# Substitutions in a minibinder against a Clostridium tetani phage tail protein

The target was a phage tail protein from Clostridium tetani, or possibly one domain of it.

Target sequence: MVFSNIQGIGEIYKIHGCVTSPDSIVINEGTFQSEPVIKVYGSGDIKLKINDDEVTIKKVDGYVTIDSVLKDCYKDDALKNDDMIGEFPIFKVGENAMSFSENVSKIEVSVNEVWI

Starting binder: LIKLLIELINLIIMKKMMLKISQKLSKKVKNNKIGQKILRIIRKMIYSIMNKIQIVSKIYHKEKKKYLKAISQ

In silico complex, binder last:
Amino acid sequence: MVFSNIQGIGEIYKIHGCVTSPDSIVINEGTFQSEPVIKVYGSGDIKLKINDDEVTIKKVDGYVTIDSVLKDCYKDDALKNDDMIGEFPIFKVGENAMSFSENVSKIEVSVNEVWI
Amino acid sequence: LIKLLIELINLIIMKKMMLKISQKLSKKVKNNKIGQKILRIIRKMIYSIMNKIQIVSKIYHKEKKKYLKAISQ
């Protein structure tokens, strides 16, 4: 079930930050809620919490990308939307509390700020 | 200033429309090489539009701040 061959992270996305602390603040400097792209490094069933919202990705092997622009969850060419529990994340304006489960070593975040 | 806002609104509408098209096509794509290539093109266009939205929105915000500062003097 692989039909997304978009290799956009290195060419299309800018990675805005790397989060290694399991309890961090991510700042959306825009004036409107953003649709981020988040690459999560870890294995097993990973959990990512942004503010009051939690997303779980099952059966992660090394890394997974949660793309709120396209509404796709994937690793390389393989879609993992069926392994995703929860809604695609957004960042509210200003401070966003972020945490992740112990089996996550780091997160790469593209906030995708919009000014309106 | 108004021209920038109109451009921004049009870009946002275009992104939403293309995302809907991408999602519908994704469901209908079989093991079809042409369908897969079309889907990749559409997704690249969505990212290009998103990048433009970020750039234009930042310029719009900067110009709006200049205008508001000017009329408060």

Every structure and outcome described here was computed, and none was measured.

## Trial 1: Leu19Glu/Gln23His/Gln54Glu

Binder Leu19 packed against target Leu70, and Gln23 grazed Leu70 and Lys71. Binder Gln54 lay against target Asn112 and hydrogen-bonded to the Glu113 backbone. Replacing all three was predicted to be detrimental to binding.

The binder shifted, leaving Glu19 and His23 with little contact. Glu54 paired with target Lys14 but sat near the like-charged Glu113. Repulsion and lost packing may both have contributed.

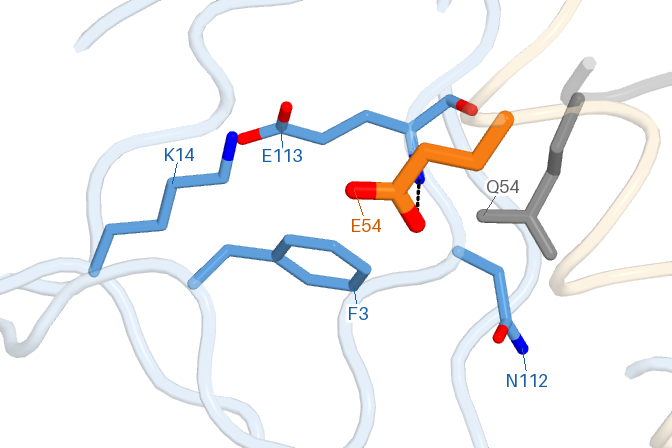
Gln54Glu near target Lys14, Asn112 and Glu113, with the old side chain gray, the new one orange and target residues blue. Here and below, any dashes link polar atoms that lie close in one sampled model; the text follows the consensus of the predictions, so the two can differ.

## Trial 2: Asn32Ser

Asn32, in the loop between the binder's helices, had no stable target contact. With serine there, predicted recognition roughly equalled that of the parent sequence, which was retained. Serine also stayed clear of the target.

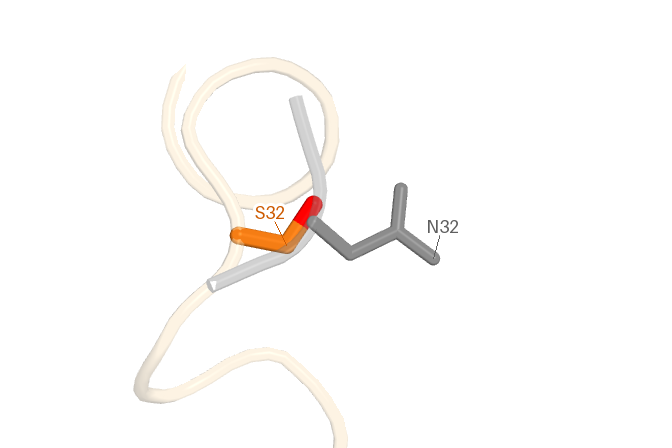
Asn32Ser, with no target residue close enough to draw.

## Trial 3: Ser22Lys/Ser26Lys/Arg43Ser

Neither serine, both in the binder's first helix, engaged the target. Arg43, in the second, packed on target Leu70 and formed a salt bridge with Asp72. Together, the substitutions improved predicted binding and gave a new parent sequence.

In a shifted pose, both lysines paired with target Asp72, Lys22 also hydrogen-bonded to the Leu70 backbone, and Ser43 still touched Leu70. Binder Leu19 gained packing on target Lys71, and binder Met50 on Val69. The first helix was probably better anchored, though no substitution was tested alone.

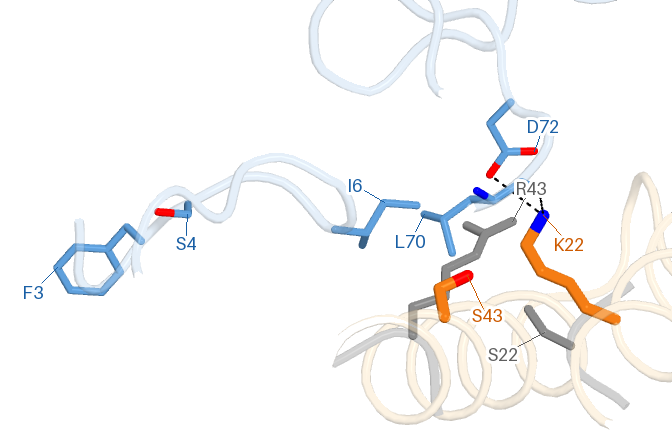
Arg43Ser and Ser22Lys near target Leu70 and Asp72.

## Trial 4: Lys26Glu/Ile46Leu/Gln54Tyr

Binder Lys26 paired with target Asp72, Ile46 packed on Leu70, and Gln54 held Asn112 and the Glu113 backbone. With these substitutions, the complex was expected to form far less readily.

The pose moved, although Leu46 still met target Leu70. Glu26 brought negative charge beside Asp72, and Tyr54 traded the backbone hydrogen bond for packing on target Trp115. Either change could have been costly.

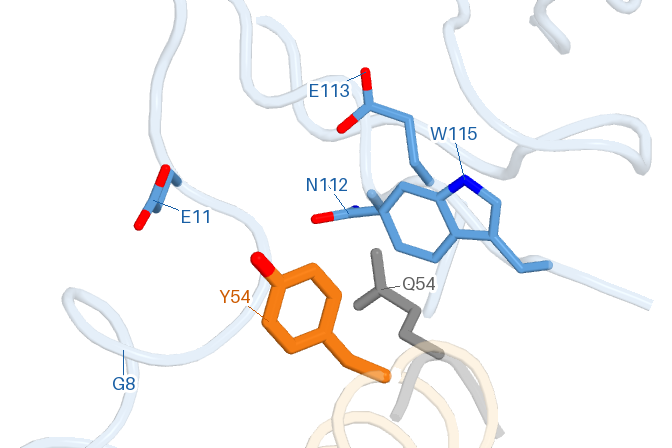
Gln54Tyr near target Asn112, Glu113 and Trp115.

## Trial 5: Lys22Leu/Ile46Phe

Binder Lys22 engaged target Asp72 and the backbone of Leu70, against which binder Ile46 packed. Predicted affinity fell sharply for the double variant.

The binder could not be placed reliably, so its new contacts were unknown. Leucine cannot supply lysine's polar bonds, and phenylalanine may have been too bulky.

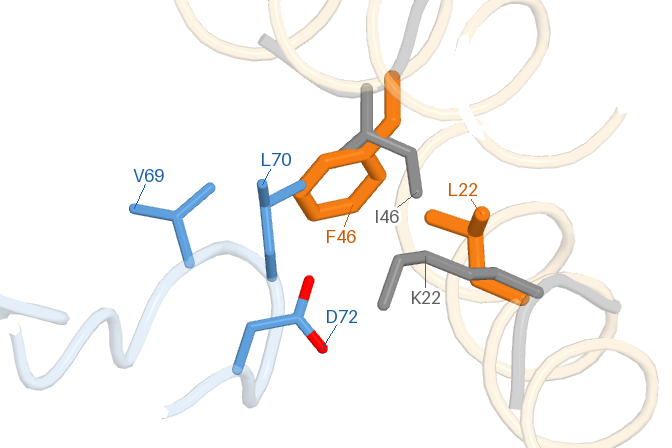
Ile46Phe and Lys22Leu, laid onto the parent's pose, near target Val69, Leu70 and Asp72.

## Trial 6: Ser72His

Ser72, near the binder's C-terminus, made no lasting target contact. The histidine variant was modelled to bind about as tightly as the parent sequence and was not kept. Histidine likewise remained outside the interface.

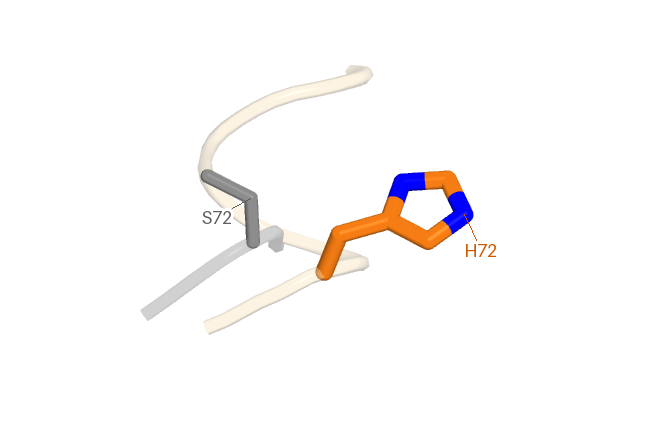
Ser72His, with no target residue within drawing range.

## Trial 7: Lys22Asn/Ser57Gln

Binder Lys22 bonded to target Asp72 and the Leu70 backbone. Binder Ser57 nestled against target Val114 and Trp115, hydrogen-bonding to the latter's backbone. Replacing both was predicted to be highly detrimental.

No dependable pose emerged. Asparagine lacks lysine's reach and charge, while glutamine may not have fitted the space serine occupied.

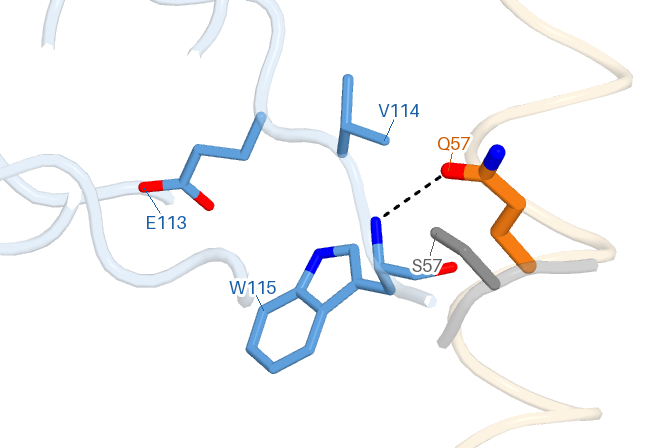
Ser57Gln near target Glu113, Val114 and Trp115.

## Trial 8: Leu19Ala/Tyr47Lys

Binder Leu19 packed on target Leu70 and Lys71, while binder Tyr47 hydrogen-bonded to Asp67 and touched Leu70. Computed recognition by the variant about matched that by the parent sequence, which stayed in place.

Ala19 lost contact, whereas Lys47 formed a salt bridge with target Asp67 and still packed on Leu70. A loss and a gain may have cancelled.

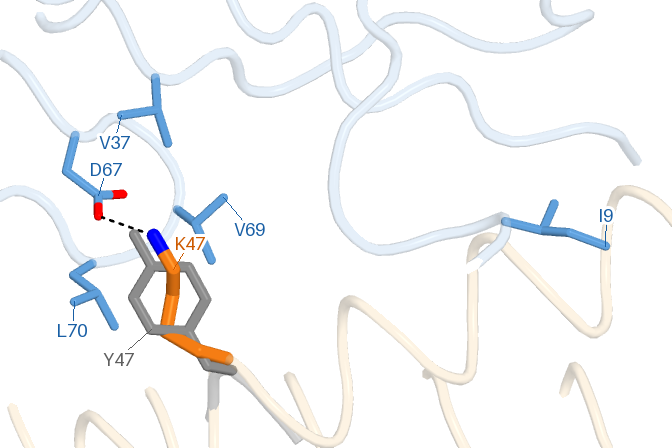
Tyr47Lys near target Asp67, Val69 and Leu70.

## Trial 9: Lys15Ser/Ile53Leu

Binder Lys15 formed a salt bridge with target Glu35, and binder Ile53 packed on Val114. Introducing the pair impaired predicted binding.

Neither new residue held the target, and binder Met50 lost its packing on target Val69. The missing charge, leucine's different branching, or both could have been responsible.

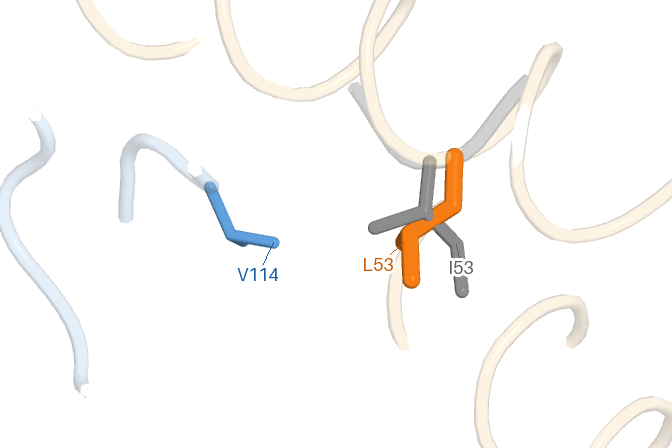
Ile53Leu beside target Val114.

## Trial 10: Tyr47Lys/Ser72His

Binder Tyr47 contacted target Asp67 and Leu70, while binder Ser72 lay outside the interface. With both replaced, the complex was expected to form more readily, and this variant became the parent sequence.

Lys47 again paired with target Asp67 and packed on Leu70, although binder Leu19 lost touch with Lys71. Since Ser72His alone had been neutral, the lysine probably supplied the gain: its charged tip suits a carboxylate, and its aliphatic stem suits leucine. This also suggested that Leu19Ala had masked the benefit in trial 8.

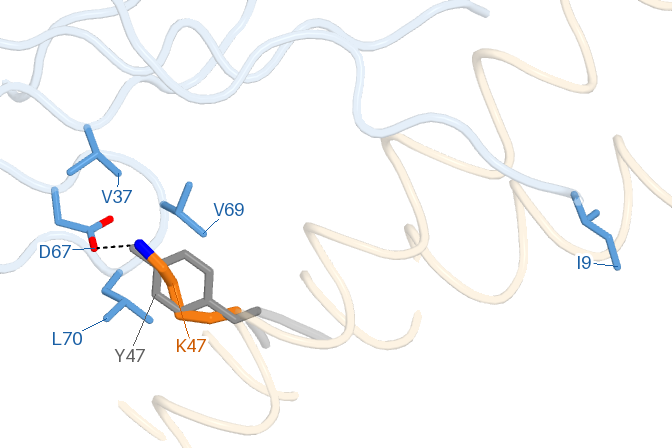
Tyr47Lys with target Val37, Asp67, Val69 and Leu70.

## Trial 11: Lys22Ser/Lys26Ser/Ile59Lys

Both binder lysines paired with target Asp72, and Lys22 also bonded to the Leu70 backbone. Binder Ile59 had no steady partner. Predicted affinity fell for this variant.

None of the new residues engaged the target. Losing the lysine pair was the likeliest cause, although an indirect effect of Lys59 could not be excluded.

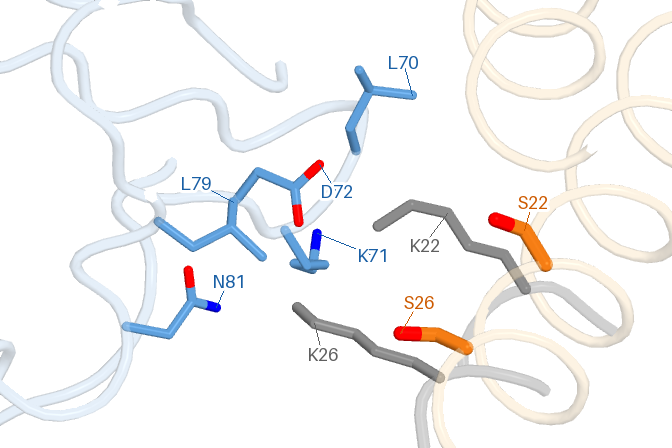
Lys26Ser and Lys22Ser near target Leu70, Lys71 and Asp72.

## Trial 12: Leu8Ala

Leu8, in the binder's first helix, only brushed target Trp115 and Ile116. The alanine variant was modelled to bind more tightly and was carried forward as the parent sequence.

Ala8 just grazed target Ile116, and binder Leu19 regained its packing on Lys71. These contacts did not clearly explain the gain, though a smaller side chain may have let the helix settle better.

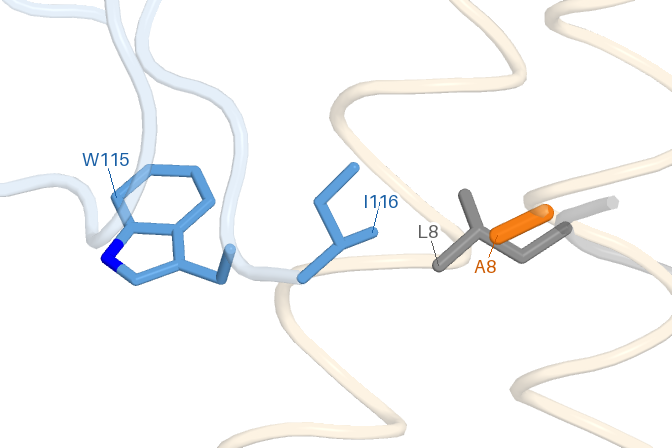
Leu8Ala near target Trp115 and Ile116.

## Trial 13: Met50Arg

Met50, in the binder's second helix, packed on target Val69. Arginine there was predicted to be strongly detrimental to binding.

Arg50 still touched target Val69 and added packing and a hydrogen bond with Asn112. The extra contacts may not have repaid the cost of stripping water from a charged group that found no salt bridge.

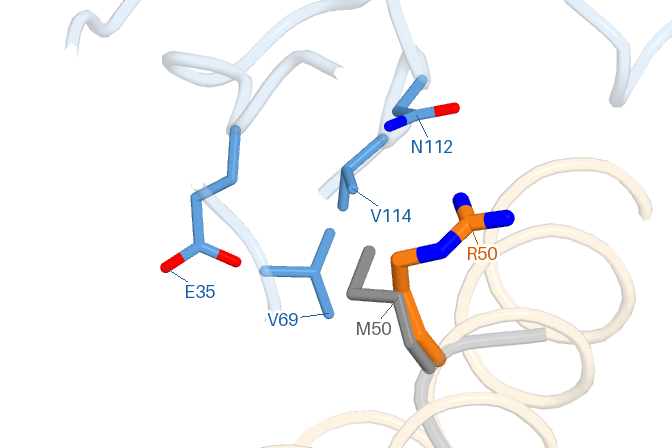
Met50Arg near target Glu35, Val69, Asn112 and Val114.

## Trial 14: Ser57Leu

Binder Ser57 fitted against target Val114 and Trp115 and hydrogen-bonded to the Trp115 backbone. With leucine, predicted recognition was far poorer than in the parent sequence.

Leu57 made only glancing contacts and lost the hydrogen bond. Binder Lys64 reached the target Ile116 backbone, but binder Ile53 and Gln54 lost their packing on Val114 and Asn112, respectively. The larger side chain probably propped the helix away, consistent with the glutamine variant in trial 7.

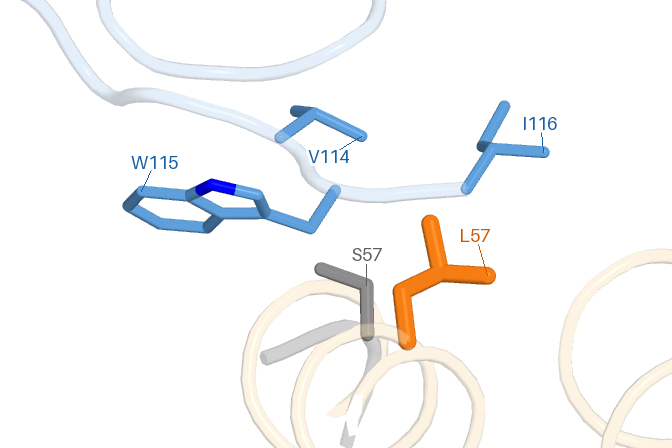
Ser57Leu near target Val114, Trp115 and Ile116.

## Trial 15: Gln54Ala

Binder Gln54 packed on target Asn112 and hydrogen-bonded to the Glu113 backbone. Introducing alanine severely impaired predicted binding.

Ala54 scarcely reached target Glu113. Glutamine's length and neutral amide appeared to matter, since the earlier glutamate and tyrosine variants had also lost the backbone bond and fared worse.

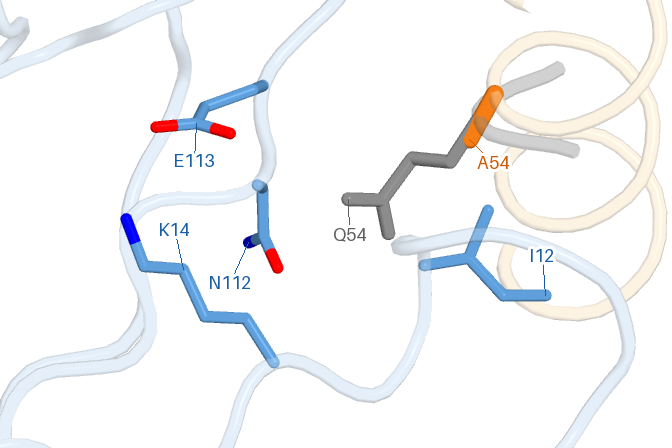
Gln54Ala near target Asn112 and Glu113.

## Trial 16: Ala8Leu/Lys47Arg/Asn51Thr

Binder Ala8 grazed target Ile116, Lys47 engaged Asp67 and Leu70, and Asn51 had no stable contact. With all three replaced, the complex was expected to form much less readily.

Leu8 brushed target Trp115 and Ile116, and Thr51 remained unengaged. Arg47 kept the salt bridge but lost the Leu70 packing. Reversing the favorable Leu8Ala probably contributed, so arginine's share was uncertain.

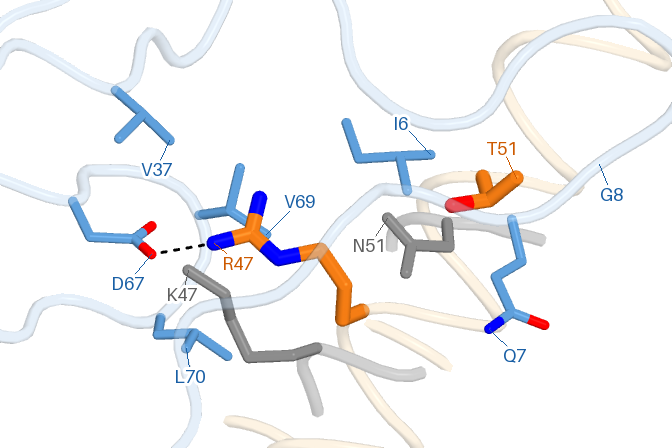
Lys47Arg and Asn51Thr near target Asp67, Val69 and Leu70.

## Trial 17: Leu19Lys/Lys58Leu

Binder Leu19 packed on target Leu70 and Lys71, and binder Lys58 on Trp115. Predicted affinity fell relative to the parent sequence.

Leu58 still lay against target Trp115. Lys19 gave up its packing for a salt bridge with target Glu35 and a hydrogen bond to the Val69 backbone. Nonpolar contact may have been worth more here, as the glutamate and alanine variants also hinted, but position 19 was never changed alone.

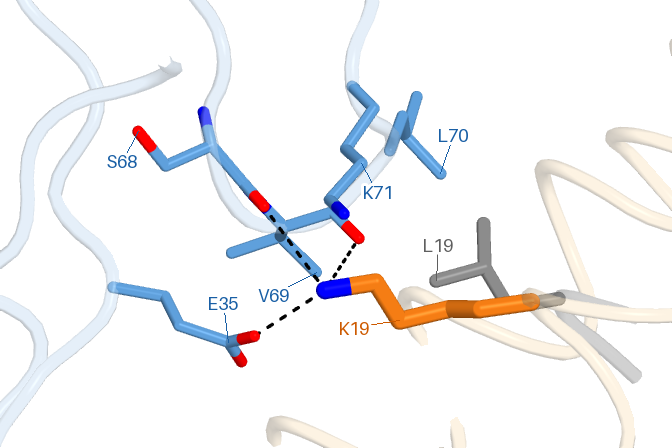
Leu19Lys near target Glu35, Val69, Leu70 and Lys71.

## The final design and the target's preferences

The best design came from trial 12 and carried Leu8Ala/Ser22Lys/Ser26Lys/Arg43Ser/Tyr47Lys/Ser72His. It was predicted to bind far better than the starting binder, with a confidently modelled interface.

Final binder: LIKLLIEAINLIIMKKMMLKIKQKLKKKVKNNKIGQKILRIISKMIKSIMNKIQIVSKIYHKEKKKYLKAIHQ

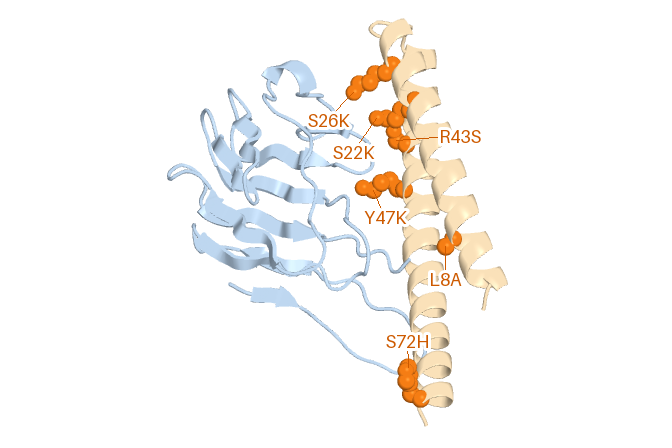
The final complex, with the target pale blue, the binder pale orange and side chains that differ from the start as orange spheres.

The predictions favored lysines facing the target's acidic residues: binder Lys22 and Lys26 at Asp72, Lys47 at Asp67 and, less certainly, Lys15 at Glu35. They also favored nonpolar packing, with binder Leu19 and Ile46 on target Leu70, Met50 on Val69 and Ile53 on Val114, although only Met50 was tested singly.

Along the target's C-terminal stretch, the predictions favored closely fitting backbone hydrogen bonds, from binder Gln54 to Glu113 and from the small Ser57 to Trp115. Binder Lys58 and His61 also packed on that tryptophan, and alanine was preferred to leucine at binder position 8.

The changes to avoid, by these predictions, were arginine at binder position 50, bulk at 57, loss of the glutamine at 54 and, probably, acidic side chains beside target Asp72 or Glu113.